An arginine on a helix, able to offer both a positive charge and a long nonpolar stalk, stands out at this site on a Kribbella polyketide cyclase/dehydrase/lipid transport protein. The binder is an antibody Fv.

Target: MAVADVSFARVVPFLTAERAAVVLGVDQANPAGVVVEADPGHRTVGMHGQYWYRGDYSFAEHPGGTLVTYRITNISGQPDALIKVWQRKVLRRQQQDVEAFAAALPEPNQLGWSVR

Starting design: VH: QVQLVQSGGEVKKPGASVKVSCKASGYGFIMVSISWVRQAPGQGLEWMGWIILHNGDTNYEQKFQGRVTMTTDTSTGTAYMELRSLTSDDTAVYYCARSQVNYDPPGPIFILDVWGQGTTVTVSS VL: DIQLTQSPDSLAVSLGERATINCKSSQSLYDPFPKKNFLAWYQQKPGQPPKLLIYWASDRYSGVPDRFSGSGSGTDFTLTISSLQAEDVAVYYCQQYYTELLTFGGGTKVDIK

Predicted starting complex, target first:
Amino acid sequence: MAVADVSFARVVPFLTAERAAVVLGVDQANPAGVVVEADPGHRTVGMHGQYWYRGDYSFAEHPGGTLVTYRITNISGQPDALIKVWQRKVLRRQQQDVEAFAAALPEPNQLGWSVR
Amino acid sequence: QVQLVQSGGEVKKPGASVKVSCKASGYGFIMVSISWVRQAPGQGLEWMGWIILHNGDTNYEQKFQGRVTMTTDTSTGTAYMELRSLTSDDTAVYYCARSQVNYDPPGPIFILDVWGQGTTVTVSS
Amino acid sequence: DIQLTQSPDSLAVSLGERATINCKSSQSLYDPFPKKNFLAWYQQKPGQPPKLLIYWASDRYSGVPDRFSGSGSGTDFTLTISSLQAEDVAVYYCQQYYTELLTFGGGTKVDIK
Repeated sequence: MAVADVSFARVVPFLTAERAAVVLGVDQANPAGVVVEADPGHRTVGMHGQYWYRGDYSFAEHPGGTLVTYRITNISGQPDALIKVWQRKVLRRQQQDVEAFAAALPEPNQLGWSVR
Repeated sequence: QVQLVQSGGEVKKPGASVKVSCKASGYGFIMVSISWVRQAPGQGLEWMGWIILHNGDTNYEQKFQGRVTMTTDTSTGTAYMELRSLTSDDTAVYYCARSQVNYDPPGPIFILDVWGQGTTVTVSS
Repeated sequence: DIQLTQSPDSLAVSLGERATINCKSSQSLYDPFPKKNFLAWYQQKPGQPPKLLIYWASDRYSGVPDRFSGSGSGTDFTLTISSLQAEDVAVYYCQQYYTELLTFGGGTKVDIK
């Protein structure tokens, strides 16, 4: 998990698939087939491929701004142990991924957001 | 739209190093990889390696192992490619090209959908 | 490494006529998941960077004219320009992304006859 330098109240109204895609660097109709989704009611944005990979970012209040949590889920229906053996490198990078996302949230020169 | 803007052309002497930058703009870079592809005068495209921007993971073509280093500055969304021990055979246009990162089998998918303008590196003795 | 062999090295085609470019892979580029061939085609005009035309062997990238089509499966692939236009004069490259070590074909130069 990581803390973004932007208040929670300013982040939540802008949690949409379109804005999350910009932060993630994912074009809506990308050739790689990555799908970006948002669930504002559960204060999450995420993306998935077509087989096993789903990553979800969740947001909560924090004294320093907004707490960002990142969870990777296996959506293939195959046992988690099989996926973990094949994709260990991806799973070990979760902390780097959440830190990169949190650092990108308050970047108006990159995302066009002006949150402060 | 996503754009990749590369640093300007350079003239180098044999034995020197060159470091080329590639800045992504318009979108973030978390689920983005950058490939470096070069093209010698009158020749085809030669893939050198890729880097995943947000975590710095790299993979280099065997020919360049030990001579190339690809790095990223996550605060600016900039990828770098440094090529060391230059010879005249390294005279080429160096491109960066973007791919979306998708971890589904059989692994990361590298379709190069956005290309930088190219950086000309001339190595003359 | 996966080697890609393009043929011909160059061709000249009259305006409005059909151009056909072949790409042969040293091994199959087909994967039963996602049931796709891991091949892309690029166009490079003189003095310009390459531009993506086709991915997954047959899917046209956004903004690419309908006269460009890709076909083939496994080891044999074809790029077809159904009615050559003046702006199609370029070198065309195939590229595999079946492995993490990407490779390009040698290129095919297309000129107006």

All structures here are computed, and so are the binding outcomes; none has been checked by experiment. Numbering runs sequentially along each chain. Binder residues carry VH or VL, and unmarked residues are the target's.

## Variant 1

Is the variant with VH arginine 98 to glutamine and VH aspartate 104 to threonine worth synthesizing for tighter binding?

Prediction: No, it probably binds worse than the starting design. In CDR-H3, VH Arg98 forms a salt bridge with Asp27, while VH Asp104 hydrogen-bonds to the backbone from Gln50 to Tyr53. The variant cannot be placed reliably, so neither edit can be singled out.

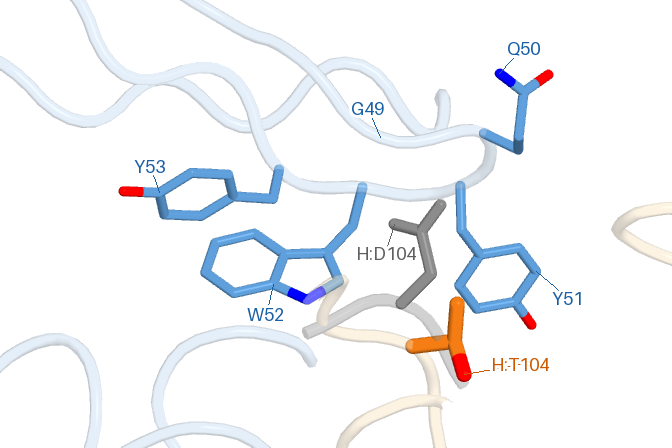
VH aspartate 104 to threonine beside Gly49 through Tyr53, with the old side chain gray, the new one orange and target residues blue. The close-ups each come from a single predicted structure, whose polar contacts are dashed; the text counts only contacts that most of the models share.

## Variant 2

How would binding shift with VH glycine 28 to serine?

Prediction: It would likely weaken. This CDR-H1 glycine makes a backbone hydrogen bond with Val22. Serine instead touches Val23 and bonds to its backbone, apparently a poorer arrangement.

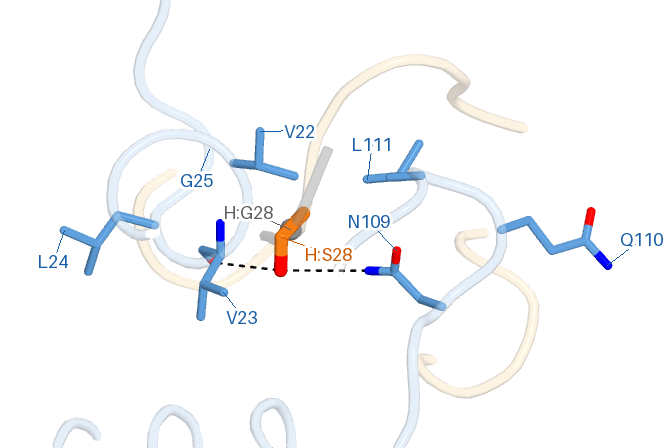
VH glycine 28 to serine near Val22 through Gly25.

## Variant 3

Could you tell me whether VH isoleucine 30 to tyrosine, VH methionine 31 to valine and VH aspartate 104 to tryptophan together tighten or loosen binding?

Prediction: They loosen it greatly. The original CDR-H1 pair bonds to the Leu24 backbone and covers a hydrophobic patch including Leu24, Met47 and Phe101. No dependable pose emerges. Reshaping that pair or losing the aspartate's hydrogen bonds could each be costly.

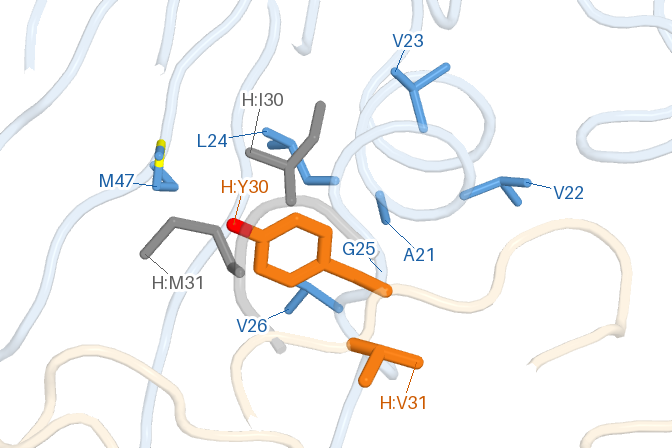
VH isoleucine 30 to tyrosine and VH methionine 31 to valine, laid onto the earlier pose near Leu24, Val26 and Met47.

## Variant 4

Is VH tyrosine 103 to serine neutral for binding?

Prediction: Yes, about neutral. This CDR-H3 tyrosine lies against Tyr53 and Val90 and hydrogen-bonds to Arg93 and, through its backbone, Trp52. Serine keeps only the Tyr53 contact. The pose shifts and VH Asn55 gains a bond to Gln96, perhaps compensating.

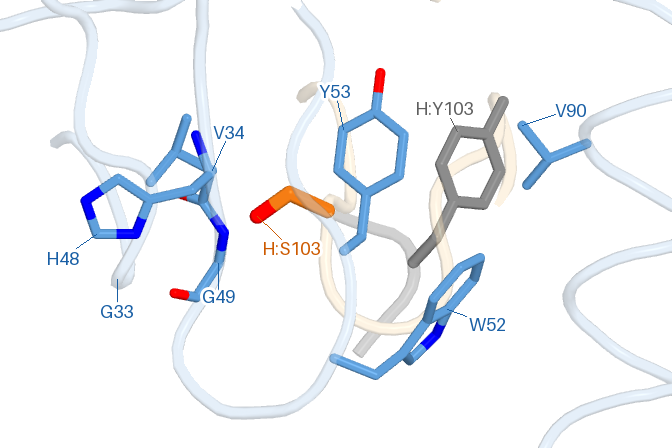
VH tyrosine 103 to serine near Trp52, Tyr53 and Val90.

## Variant 5

True or false: combining VH tyrosine 27 to tryptophan, VH glycine 28 to arginine and VH proline 105 to tyrosine boosts affinity.

Prediction: False; affinity stays about level. In a shifted pose, VH Trp27 still meets Gly25, and VH Arg28 trades the Val22 bond for contacts with Val23 and Ala104. VH Tyr105 loses proline's hold on Tyr51 and Trp52. Gains and losses may cancel, and the starting design remains the current lead.

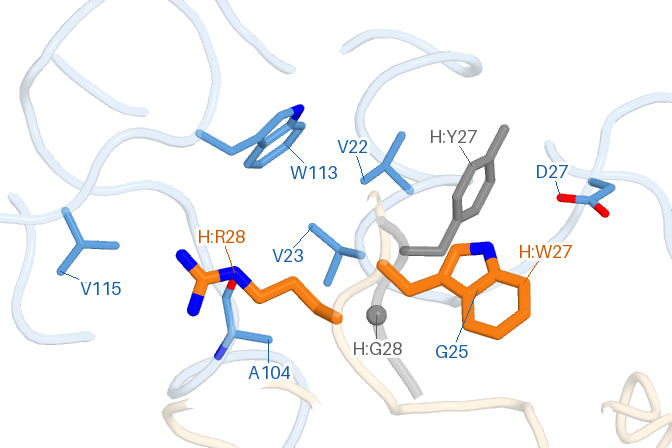
VH glycine 28 to arginine and VH tyrosine 27 to tryptophan near Val23, Gly25 and Ala104.

## Variant 6

For tighter binding, is it worth making VH tyrosine 27 to glutamate, VH tyrosine 103 to phenylalanine and VL phenylalanine 33 to leucine together?

Prediction: Yes, likely worth it. VH Glu27 leaves Gly25 for Val22 and a salt bridge with Arg19. VH Phe103, lacking the hydroxyl, rests against Arg93 instead of bonding to it, while VH His54 and the VH Ile30 backbone gain bonds to that arginine. In CDR-L1, VL Leu33 swaps Tyr51 for Trp86. This variant alone cannot divide the credit, and all three edits enter the current lead.

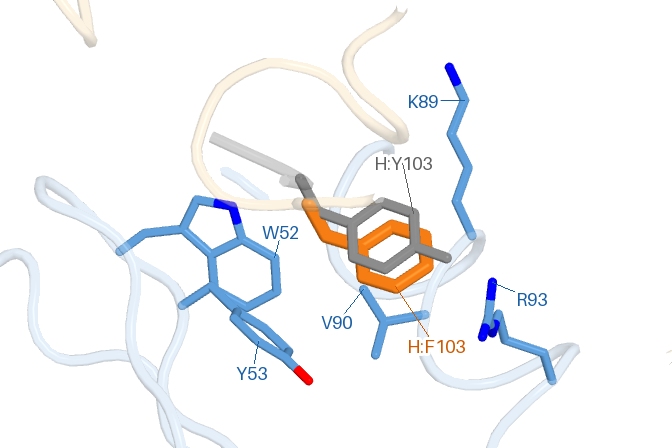
VH tyrosine 103 to phenylalanine near Tyr53, Val90 and Arg93.

## Variant 7

How would binding respond to VH glycine 28 to serine plus VH phenylalanine 103 to aspartate?

Prediction: It would likely weaken sharply. The serine is already unfavorable alone, and aspartate puts a charge where the ring meets Tyr53, Val90 and Arg93. Burying that charge may add to the cost, but there is no trustworthy pose to confirm it.

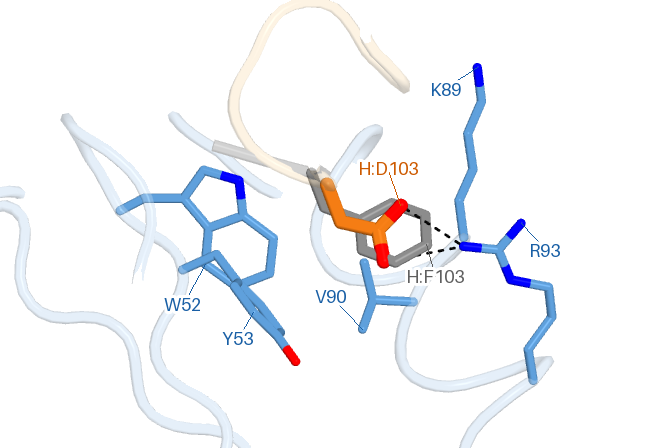
VH phenylalanine 103 to aspartate near Tyr53, Val90 and Arg93.

## Variant 8

Would you tell me whether the VH histidine 54 to tyrosine variant binds more tightly or more loosely than the current lead?

Prediction: More loosely. This CDR-H2 histidine hydrogen-bonds to both Arg93 and Asp97. The larger tyrosine keeps the Arg93 bond but loses the Asp97 bond and a contact with Gln96, suggesting that histidine better fits this polar helix face.

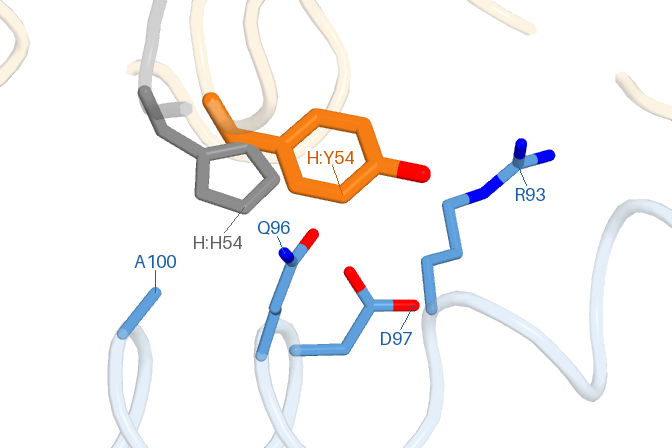
VH histidine 54 to tyrosine near Arg93, Gln96 and Asp97.

## Variant 9

Is VH aspartate 113 to tyrosine a neutral edit?

Prediction: No, it is beneficial. This CDR-H3 aspartate touches Pro31 and, in the starting design, sits near the like-charged Asp27. Tyrosine keeps Pro31 while leaning on Asp27 and hydrogen-bonding to it, plausibly turning repulsion into attraction. The edit joins the current lead.

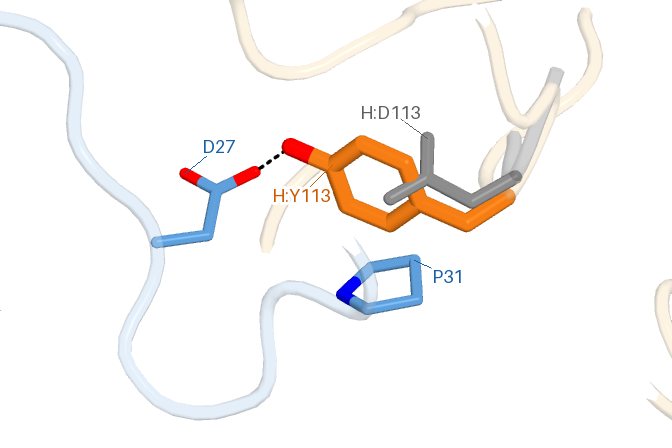
VH aspartate 113 to tyrosine beside Asp27 and Pro31.

## Variant 10

Does a variant with VH glutamate 27 to leucine, VH phenylalanine 103 to valine and VL tyrosine 55 to aspartate merit synthesis for tighter binding?

Prediction: No, it probably binds far worse. VH Leu27 picks up contacts from Gly25 to Asp27, but VH Val103 no longer reaches Arg93, and VL Asp55 lets go of Pro31. The lost packing may explain the drop, though the edits' shares are unknown.

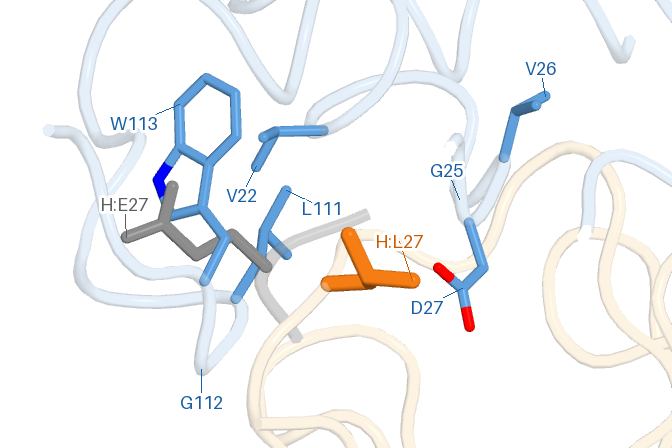
VH glutamate 27 to leucine near Val22, Gly25, Val26 and Asp27.

## Variant 11

True or false: VH isoleucine 52 to phenylalanine with VH phenylalanine 110 to leucine raises affinity.

Prediction: True, affinity goes up. In CDR-H2, isoleucine only grazes Arg93, whereas phenylalanine settles against it, as aromatic rings often do with arginine. VH position 110 has no lasting target contact either way, though an indirect effect is possible. Both edits carry forward.

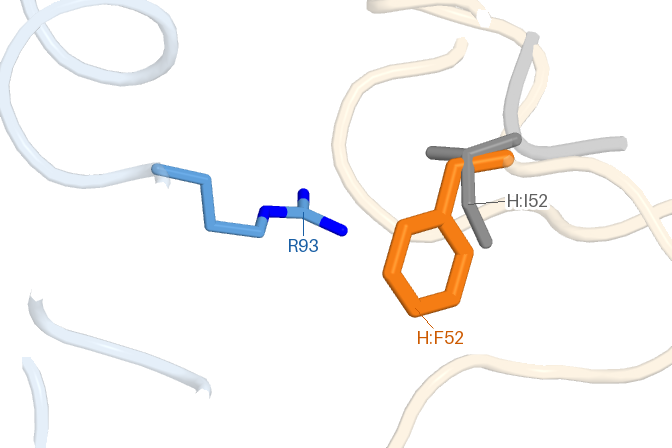
VH isoleucine 52 to phenylalanine beside Arg93.

## Variant 12

How would binding shift with VL tyrosine 55 to isoleucine?

Prediction: It would probably strengthen. Both side chains at this framework position touch Pro31, so the local contact does not explain the gain. Elsewhere, VH Met31 gains packing with Tyr53, VH His54 with Arg93 and VH Phe103 with Lys89, while VH Arg98 loses its salt bridge. The interface may settle differently. The edit joins the current lead.

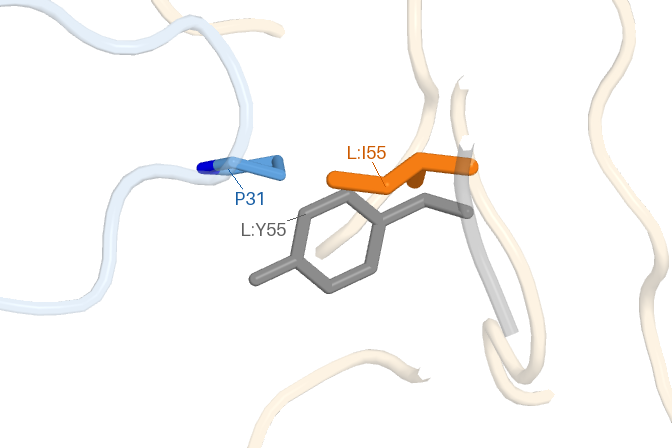
VL tyrosine 55 to isoleucine beside Pro31.

## Variant 13

Could you say whether VH isoleucine 109 to threonine makes binding tighter or looser?

Prediction: Looser. Either CDR-H3 residue touches Ala32, but the smaller, polar threonine is presumably a poorer partner for its methyl group. VH Phe52 and VH His54 also stop packing against Arg93.

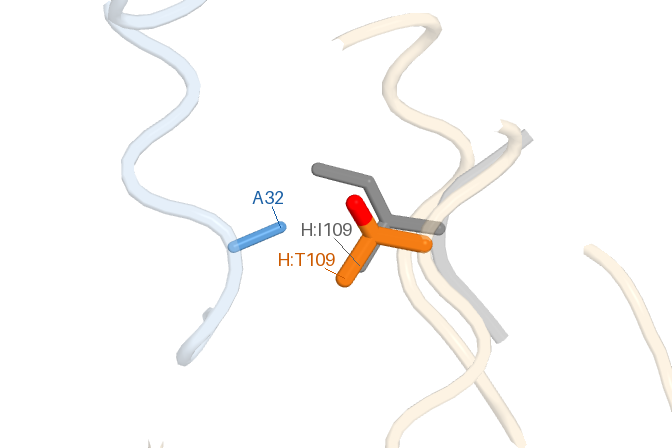
VH isoleucine 109 to threonine beside Ala32.

## Variant 14

Is VH aspartate 104 to asparagine neutral as far as binding goes?

Prediction: No, it is detrimental. Asparagine loses the backbone bonds from Gln50 to Tyr53 and merely brushes Tyr51, Trp52 and Trp86. Since the size barely changes, the loop probably needs a carboxylate to accept bonds from its backbone NH groups.

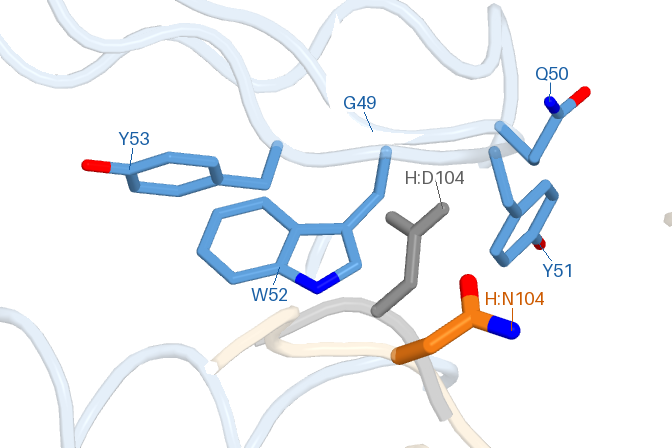
VH aspartate 104 to asparagine beside Gly49 through Tyr53.

## Variant 15

True or false: VH methionine 31 to phenylalanine boosts affinity.

Prediction: False; affinity goes down. Phenylalanine keeps Leu24 and Met47 but loses Val26 and Tyr53. Flexible methionine seems to follow this hydrophobic surface better than a rigid ring.

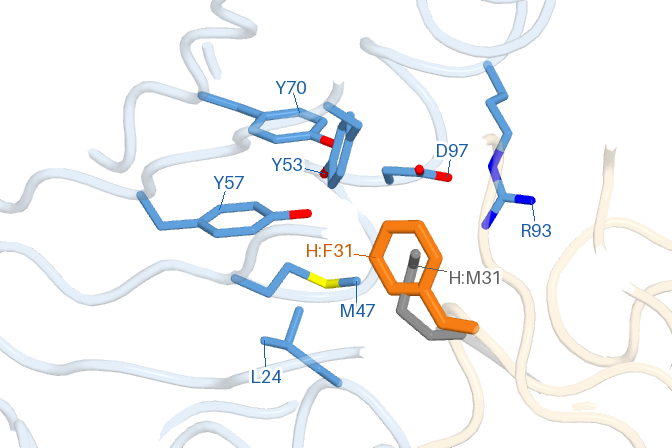
VH methionine 31 to phenylalanine near Leu24, Met47 and Tyr53.

## Variant 16

Is VH valine 101 to isoleucine with VL leucine 33 to glutamate worth making for tighter binding?

Prediction: No, it probably binds worse. VH position 101 only skims Val34 and Arg93 in either form. VL Glu33 gains a hydrogen bond to Tyr51 but gives up leucine's contact with Trp86, possibly a poor trade, though neither edit is isolated.

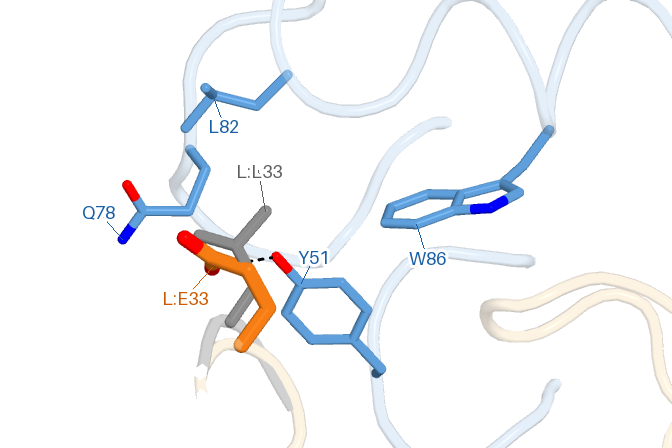
VL leucine 33 to glutamate near Tyr51 and Trp86.

## Variant 17

How would binding change with VH phenylalanine 103 to tyrosine?

Prediction: It would likely weaken greatly. The restored hydroxyl bonds to Arg93 and Asp97, but the ring loses Lys89, and VH Ile30 loses its Arg93 bond and Asp97 contact. The hydroxyl may compete with CDR-H1 and offset the ring's benefit, which would also fit serine matching tyrosine earlier.

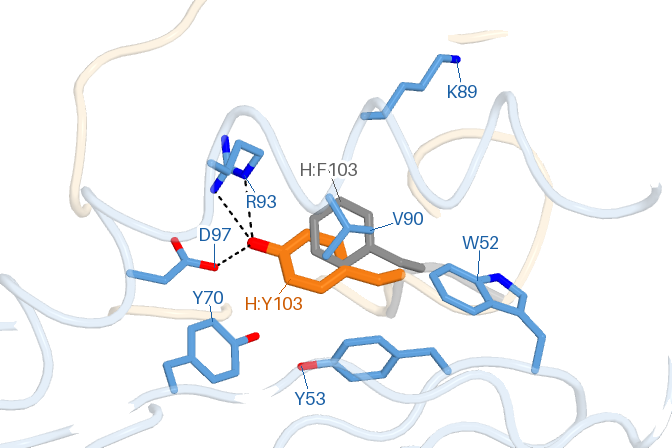
VH phenylalanine 103 to tyrosine near Lys89, Arg93 and Asp97.

## Which design comes out best?

Variant 12 does, with a confidently modelled interface and far better predicted binding than the start. It carries VH Glu27, VH Phe52, VH Phe103, VH Leu110, VH Tyr113, VL Leu33 and VL Ile55.

Final design: VH: QVQLVQSGGEVKKPGASVKVSCKASGEGFIMVSISWVRQAPGQGLEWMGWIFLHNGDTNYEQKFQGRVTMTTDTSTGTAYMELRSLTSDDTAVYYCARSQVNFDPPGPILILYVWGQGTTVTVSS VL: DIQLTQSPDSLAVSLGERATINCKSSQSLYDPLPKKNFLAWYQQKPGQPPKLLIIWASDRYSGVPDRFSGSGSGTDFTLTISSLQAEDVAVYYCQQYYTELLTFGGGTKVDIK

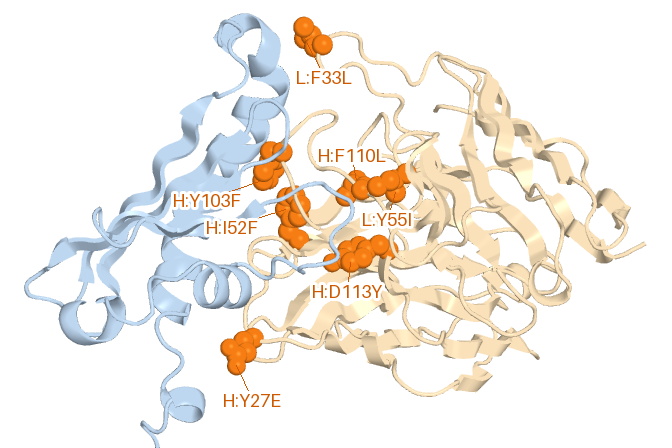
The final complex, with the target pale blue, the binder pale orange and side chains that differ from the start as orange spheres.

## What does this target want?

The predictions favor a CDR-H3 with aspartate at VH 104 for the Gln50 to Tyr53 backbone, phenylalanine at VH 103 against Tyr53, Val90 and Arg93, and tyrosine at VH 113 beside Asp27. They favor glycine over serine at VH 28, flexible methionine at VH 31 next to VH Ile30 on the hydrophobic patch, and histidine at VH 54 for Asp97. Isoleucines at VL 55 and VH 109 suit Pro31 and Ala32. Glutamate at VH 27, phenylalanine at VH 52 and leucine at VL 33 have support only in combination with other edits.

They disfavor a hydroxyl on the VH 103 ring, loss of the VH 104 carboxylate, an acid at VH 113, bulkier aromatics at VH 31 or VH 54, and threonine at VH 109. A new hydrogen bond is best judged alongside the contacts it displaces.